# Designing an antibody Fv against the Shigella flexneri pilotin

The surface this antibody covers on the type 3 secretion system pilotin of *Shigella flexneri* is a stretch of β-strands and adjoining loops, where charged and polar side chains mix with hydrophobic ones. All structures and outcomes here are computed predictions, and none comes from an experiment.

Target sequence: CALKSSSNSEKEWHIVPVSKDYFSIPNDLLWSFNTTNKSINVYSKCISGKAVYSFNAGKFMGNFNVKEVDGCFMDAQKIAIDKLFSMLKDGVVLKGNKINDTILIEKDGEVKLKLIRGI

Starting design: VH: QVQLVQSGAEVKKPGASVKVSCKASGYTSRFDSIHWVRQAPGQGLEWMGYIILKYGLPKYNEKFKGKATMTSDTSASTAYMELSSLRSDDTAVYYCARARTSDDPFEYWGQGTTVTVSS VL: DIVMTQSPSTLSASVGDRVTITCKASQSVGPFLAWYQQKPGKAPKLLISDASTLQSGVPSRFSGSGSGTEFTLTISSLQPDDFATYFCQQYWSEPWTFGQGTKLEIK

Co-folded model of the target and the binder:
Amino acid sequence: CALKSSSNSEKEWHIVPVSKDYFSIPNDLLWSFNTTNKSINVYSKCISGKAVYSFNAGKFMGNFNVKEVDGCFMDAQKIAIDKLFSMLKDGVVLKGNKINDTILIEKDGEVKLKLIRGI
Amino acid sequence: QVQLVQSGAEVKKPGASVKVSCKASGYTSRFDSIHWVRQAPGQGLEWMGYIILKYGLPKYNEKFKGKATMTSDTSASTAYMELSSLRSDDTAVYYCARARTSDDPFEYWGQGTTVTVSS
Amino acid sequence: DIVMTQSPSTLSASVGDRVTITCKASQSVGPFLAWYQQKPGKAPKLLISDASTLQSGVPSRFSGSGSGTEFTLTISSLQPDDFATYFCQQYWSEPWTFGQGTKLEIK
């Protein structure tokens, strides 16, 4: 399981879009998981979203409380971010590849995004 | 290590303004936020807002919009808060505090700046 | 705004006592709660984040528990250095809000 490899690492994951719906995601958007209390923070200079997540049998769900800096986003970025948080609320499948140190985020059998460990 | 050093105490008359500085030193990250928290005499703590130091992006508690203006000088690693149209009930100690992101608790605190407003 | 209500407002205790301070939130804040210690004339000091995570350099006699709407800070064996005012703070939803404080006094 993608999250099983975490040793309570607060290490940041970089988001790489795969589906074109997410190509406008800001390139500074990071994910940080706390597996002890099942919390997650998704953040950049212009946005922060936090949730208590569920993760069972590869299915991840998180209903994020999102904060934005006014006027910080272009319209296309805002649309992509709204879609991201909506998709995570609905639930996604996380698939890990320990060899590649990558987590795939899938919805309806299609890979939407990748998470790659930060440098 | 990380230090926050604030400007010295100020005594002002009603109607004046004051600008408090908060110089950050030590290790910093790209999303460091400087928060402003006030404590009136014998009272608890009240969050006023923050600025993301590196980018100069402020966000205000609605209660303090129009009263407080938060800015930064990135080259000097210094955050500022200006209070306008001072009243006697603005008398308080004003703290700056640093968090790793705008969404994290306040790990480091300045020594506080006492602002006294009296006729 | 999420209202944070601490109890008791003042607590008298002796060195060696086990003390517990309670913080209640007006709505769920998940685990997003911090505890601070403040001594007279000094800035607050972060003790606990995420309800139960002890900050580096904080003595192990301090512990936090709770989630959602009810949280506790416990000092298992009170030391002279622990007489101070304690604040909880939620960081789930802006504006960030603090409890009114609990003053821990020597008996």

Binder residues carry H: (heavy chain) or L: (light chain) and are numbered sequentially along each chain. Unprefixed residues belong to the target. Each variant is made from and compared with the parent sequence, the best design so far.

## L:G30L

L:G30 only grazes V52. What does leucine do here?

Result: The variant ranks about the same and is not kept. Despite its size, leucine also just brushes V52.

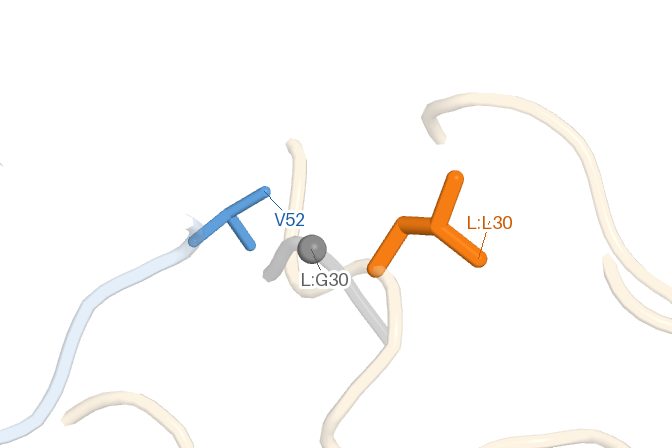
L:G30L beside V52, with the old residue in gray, the new one in orange and the target in blue. These views use one predicted model apiece and draw its polar contacts as dashes; some don't hold up in repeat predictions, and the text doesn't count them.

## H:Y55W/L:D50H

H:Y55 rests against K45, while L:D50 lightly touches N34 and N37. How do tryptophan and histidine compare?

Result: The pair ranks far worse and is dropped. Tryptophan still meets K45, and histidine lies against N37, which L:P31 no longer contacts. These small shifts neither explain the drop nor show which mutation causes it.

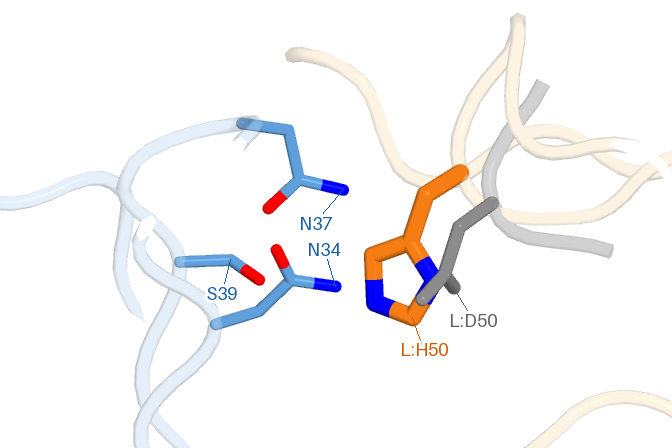
L:D50H with N34, N37 and S39.

## L:S93N

L:S93 makes marginal contact with N65. What follows from a change to asparagine?

Result: This variant ranks better and becomes the parent sequence. L:N93 forms a hydrogen bond with N65, so the gain probably comes from a polar group with a longer reach than serine's.

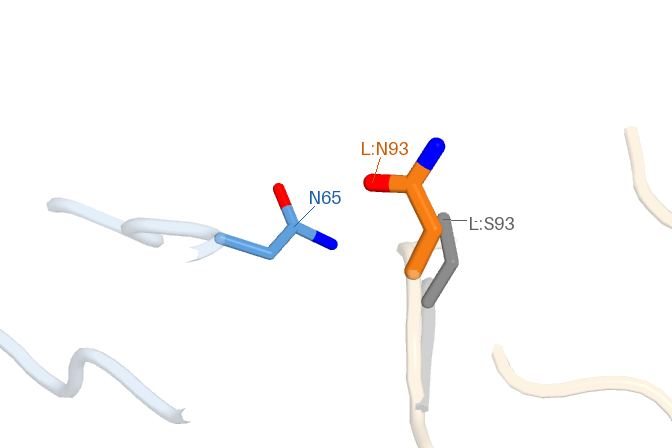
L:S93N beside N65.

## L:N93D

L:N93 is hydrogen-bonded to N65. Does a negative charge here matter?

Result: The ranking hardly moves, and asparagine stays. Aspartate keeps the bond, presumably because either side chain can accept one from the amide of N65.

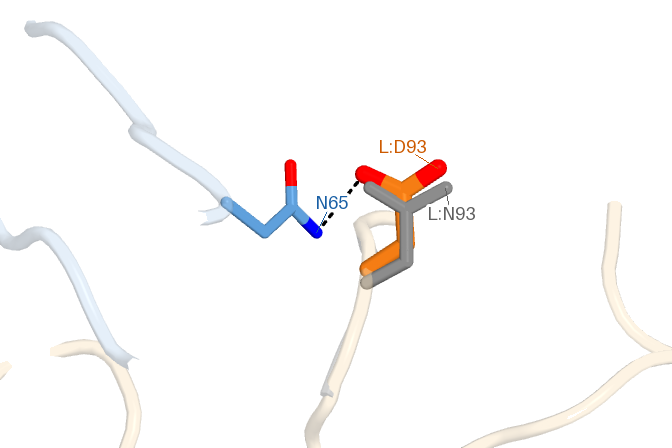
L:N93D beside N65.

## H:S29F/L:G30Y/L:N93D

Neither H:S29 nor L:G30 touches the target consistently, and L:N93 bonds to N65. How do two rings and an aspartate fare?

Result: Together they rank better, and all three are carried forward. H:F29 lies against E12 and Y43, L:Y30 covers V52, and L:D93 retains the N65 bond. Since aspartate alone changes little, the likely cause is surface buried by one or both rings.

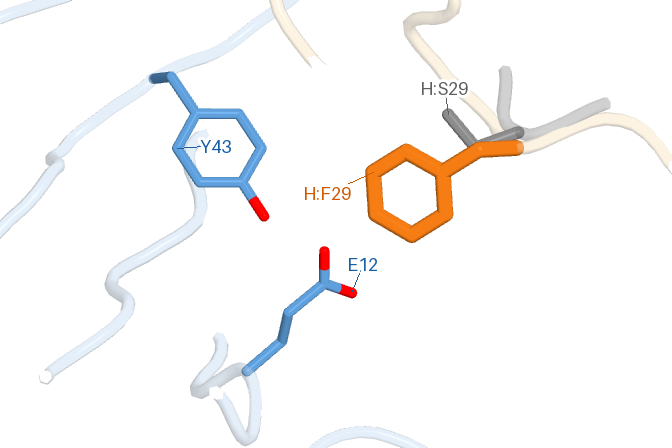
H:S29F with E12 and Y43.

## H:P58V

H:P58 just brushes V69. What happens with valine?

Result: With no real change in rank, proline stays. Valine only skims V69 and D70, suggesting a peripheral position.

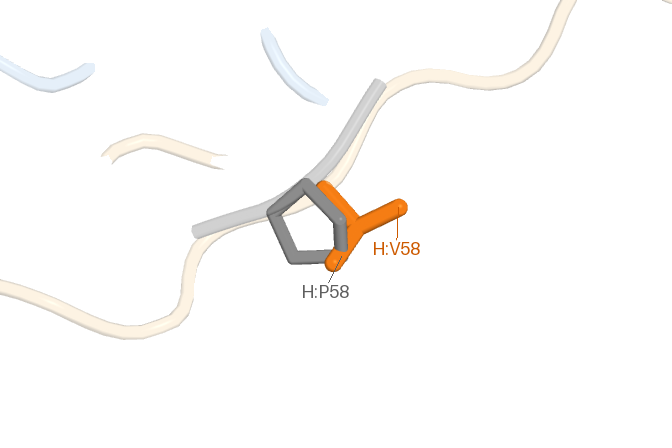
H:P58V, with no target residue near enough to draw.

## H:F31M

H:F31 sits against D28, L30, Y43, S44 and K45. How does methionine compare?

Result: It ranks slightly worse and is discarded. Methionine keeps Y43, S44 and K45 but loses D28 and L30. A flexible chain probably fills this broad patch less well than a flat ring.

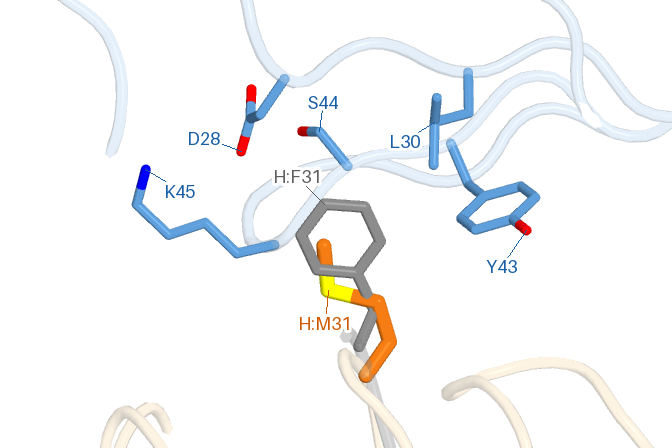
H:F31M with D28, L30, Y43, S44 and K45.

## H:F31Y/H:L57I

H:F31 occupies that same patch, and H:L57 leans on K45. What do tyrosine and isoleucine change?

Result: The variant ranks better and takes over as the parent sequence. H:Y31 hydrogen-bonds to the backbone of D28 while keeping the ring's other contacts, and H:I57 reaches the hydrophobic V69 as well as K45. Either addition could account for the gain.

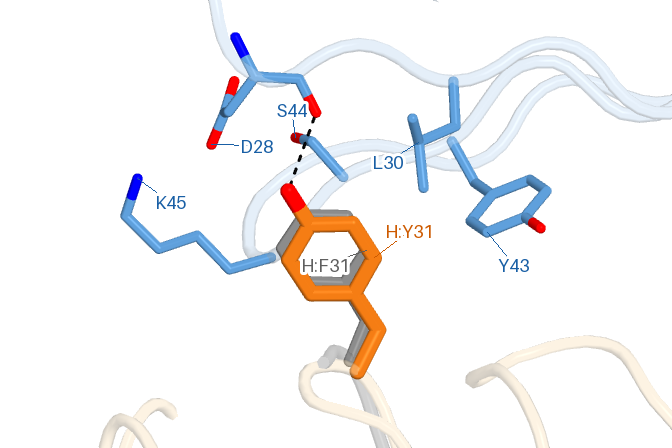
H:F31Y with D28, L30, Y43, S44 and K45.

## H:F29L

H:F29 now contacts E12, L30 and Y43. What is the effect of leucine?

Result: Leucine ranks worse, so phenylalanine remains. H:L29 has no lasting target contact, and L:Y30, L:P31 and L:F32 all lose V52. In this background, the cost may reflect both the missing ring contacts and the light-chain shift.

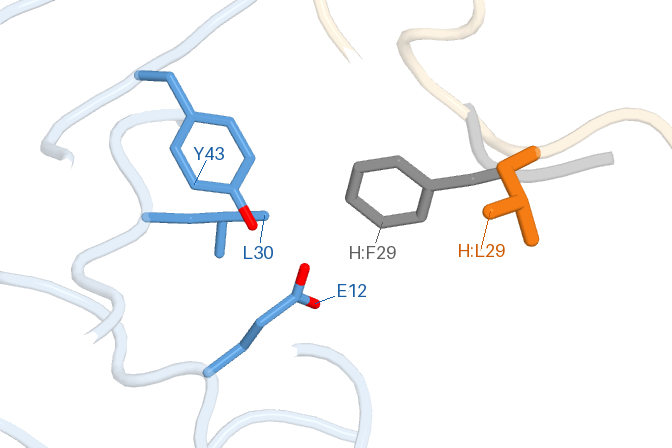
H:F29L with E12, L30 and Y43.

## H:Y31F/H:P58A

H:Y31 bonds to the D28 backbone, and H:P58 grazes V69. How do phenylalanine and alanine fare?

Result: They rank level with the parent sequence and are not adopted. Phenylalanine covers the patch without the hydrogen bond, and alanine makes no steady contact. The hydroxyl appears dispensable, which tentatively points to H:L57I for the earlier gain.

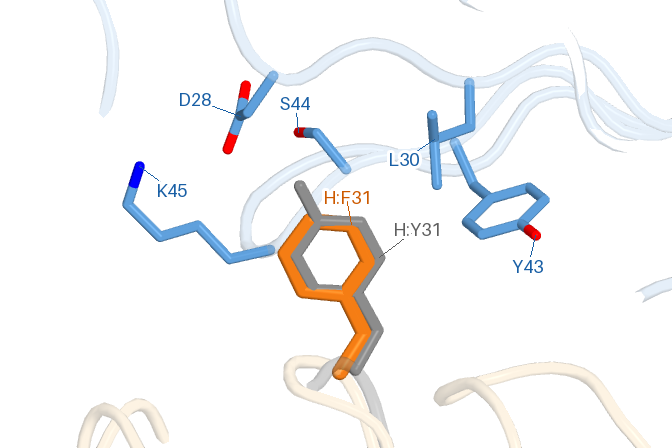
H:Y31F with D28, L30, Y43, S44 and K45.

## H:D104G

H:D104 forms a salt bridge with K50. What happens with glycine?

Result: The variant ranks worse and is set aside. The salt bridge disappears, and neighboring H:D103 loses hydrogen bonds with N41 and K50. Removing an acid beside a lysine and loosening the loop may both contribute.

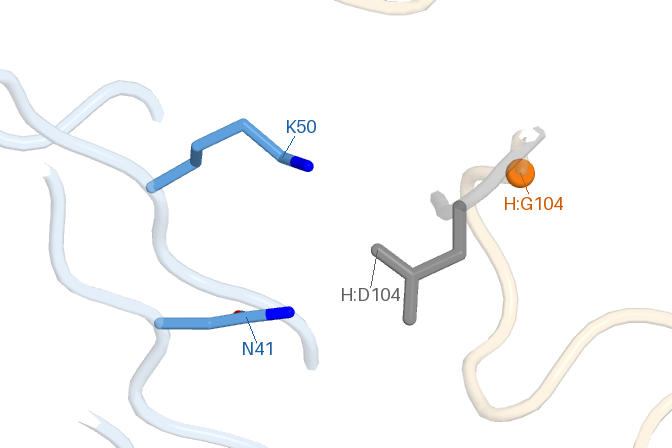
H:D104G with N41 and K50.

## H:Y31F/L:W96P

H:Y31 still bonds to the D28 backbone, while L:W96 scarcely reaches K67. What do phenylalanine and proline do?

Result: This pair ranks better, and both enter the parent sequence. H:F31 covers its usual patch, and L:P96 has no steady contact. Elsewhere, H:I52 meets K45, H:D103 presses against S48, and L:Y91 gains a backbone hydrogen bond with K50. The benefit may be indirect, through how the loops settle.

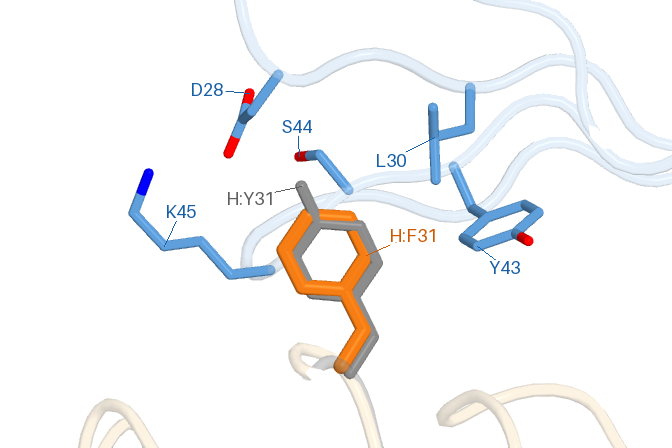
H:Y31F with D28, L30, Y43, S44 and K45.

## H:I57V/H:T101I

H:I57 touches K45 and V69, and H:T101 rests on Y43. How do valine and isoleucine compare?

Result: The rank is essentially unchanged, and neither is kept. Valine holds both contacts, so a smaller branched side chain seems sufficient. H:I101 adds N41, but H:F29 loses Y43, a possible trade-off.

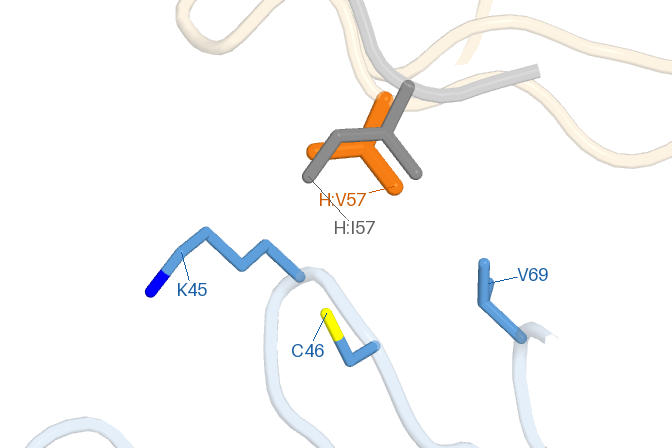
H:I57V with K45, C46 and V69.

## H:F29Y

H:F29 now lies against Y43 alone. What does adding a hydroxyl do?

Result: Tyrosine ranks about the same and is not retained. It makes no consistent contact, suggesting that this parent sequence depends little on the position.

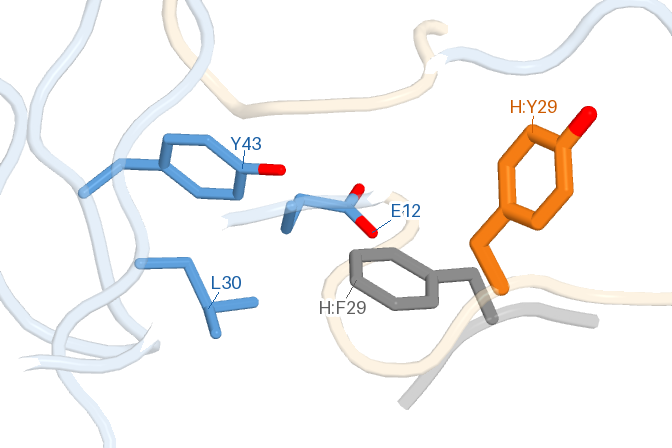
H:F29Y with E12, L30 and Y43.

## H:P58A/L:P96L

H:P58 skims V69, and L:P96 has no stable contact. What if both prolines are replaced?

Result: Little changes in the ranking, so both prolines stay. Alanine still skims V69, and leucine finds no steady partner. Any benefit at L:96 thus seems to come from removing tryptophan more than from proline itself.

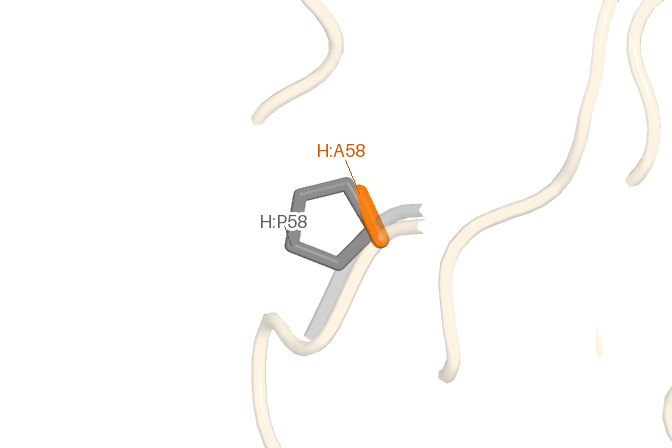
H:P58A, with no target residue near enough to draw.

## H:F31Y

H:F31 contacts D28, L30, Y43, S44 and K45. How does tyrosine fare as a lone mutation?

Result: The two rings rank alike, and phenylalanine stays, although tyrosine restores the D28 backbone bond. Their apparent equivalence suggests that H:L57I and L:W96P drive the gains of their respective pairs.

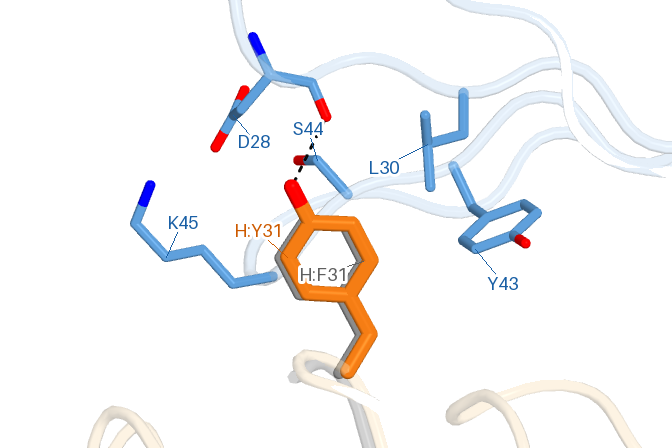
H:F31Y with D28, L30, Y43, S44 and K45.

## H:F29L

In the current parent sequence, H:F29 touches only Y43. What does leucine do in this setting?

Result: This time it ranks about the same, and it is not adopted. Leucine again lacks steady contact, but the ring has less to lose and the light chain keeps V52. That may explain why the same mutation has a different outcome.

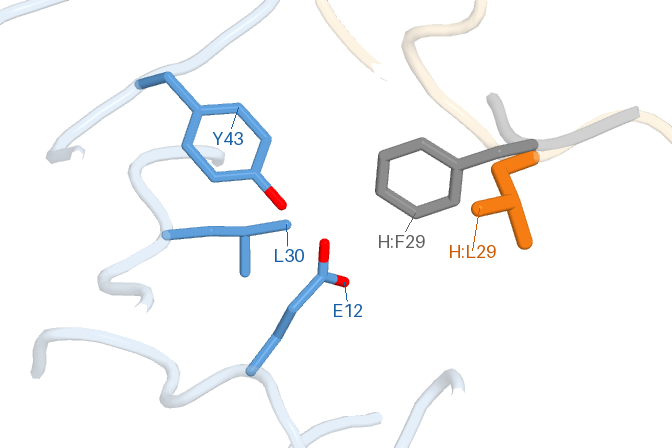
H:F29L with E12, L30 and Y43.

## H:F31Y/L:Y30E

H:F31 fills the patch around Y43, and L:Y30 covers V52. How do tyrosine and glutamate fare?

Result: The variant roughly ties with the parent sequence, which stands. H:Y31 bonds to the D28 backbone, glutamate only grazes V52, and L:P31 and L:F32 lose that residue. Covering V52 therefore seems optional here.

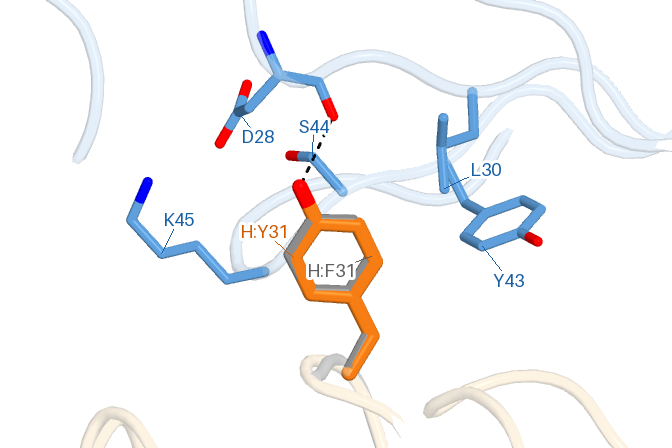
H:F31Y with D28, L30, Y43, S44 and K45.

## The resulting design

The best design overall is the H:Y31F/L:W96P variant, which differs from the start by H:S29F/H:L57I/L:G30Y/L:S93D/L:W96P. It ranks far better than the starting design, and its interface is predicted with confidence.

Final sequence: VH: QVQLVQSGAEVKKPGASVKVSCKASGYTFRFDSIHWVRQAPGQGLEWMGYIILKYGIPKYNEKFKGKATMTSDTSASTAYMELSSLRSDDTAVYYCARARTSDDPFEYWGQGTTVTVSS VL: DIVMTQSPSTLSASVGDRVTITCKASQSVYPFLAWYQQKPGKAPKLLISDASTLQSGVPSRFSGSGSGTEFTLTISSLQPDDFATYFCQQYWDEPPTFGQGTKLEIK

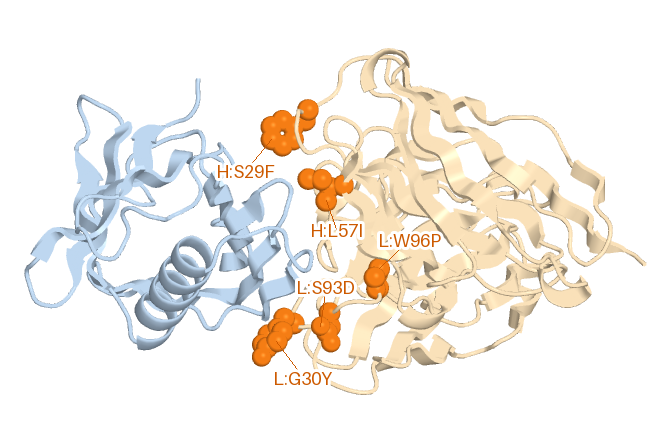
The final complex, with the target in pale blue, the binder in pale orange and side chains that differ from the start as orange spheres.

## What this target wants from a binder

On the heavy chain, the predictions favor phenylalanine or tyrosine at H:31, spanning D28, L30 and Y43 through K45, and isoleucine or valine at H:57, against K45 and V69. Phenylalanine at H:29 is preferred to leucine in one background but not in another.

They also favor acids facing the target's lysines. H:D103, never mutated here, pairs with K50 and K67. H:D104 ranks better than glycine, although its own salt bridge is not among the final contacts. Nearby, H:R100 pairs with E12.

On the light chain, the predictions favor asparagine or aspartate at L:93 to hydrogen-bond with N65, and proline or leucine over tryptophan at L:96. L:F32, L:Y91 and L:W92 surround K50 in the model but are untested, while tyrosine at L:30 appears replaceable.

The changes to avoid, by these predictions, are methionine at H:31, glycine at H:104, leucine at H:29 where the ring is broadly engaged, and above all the combination H:Y55W/L:D50H.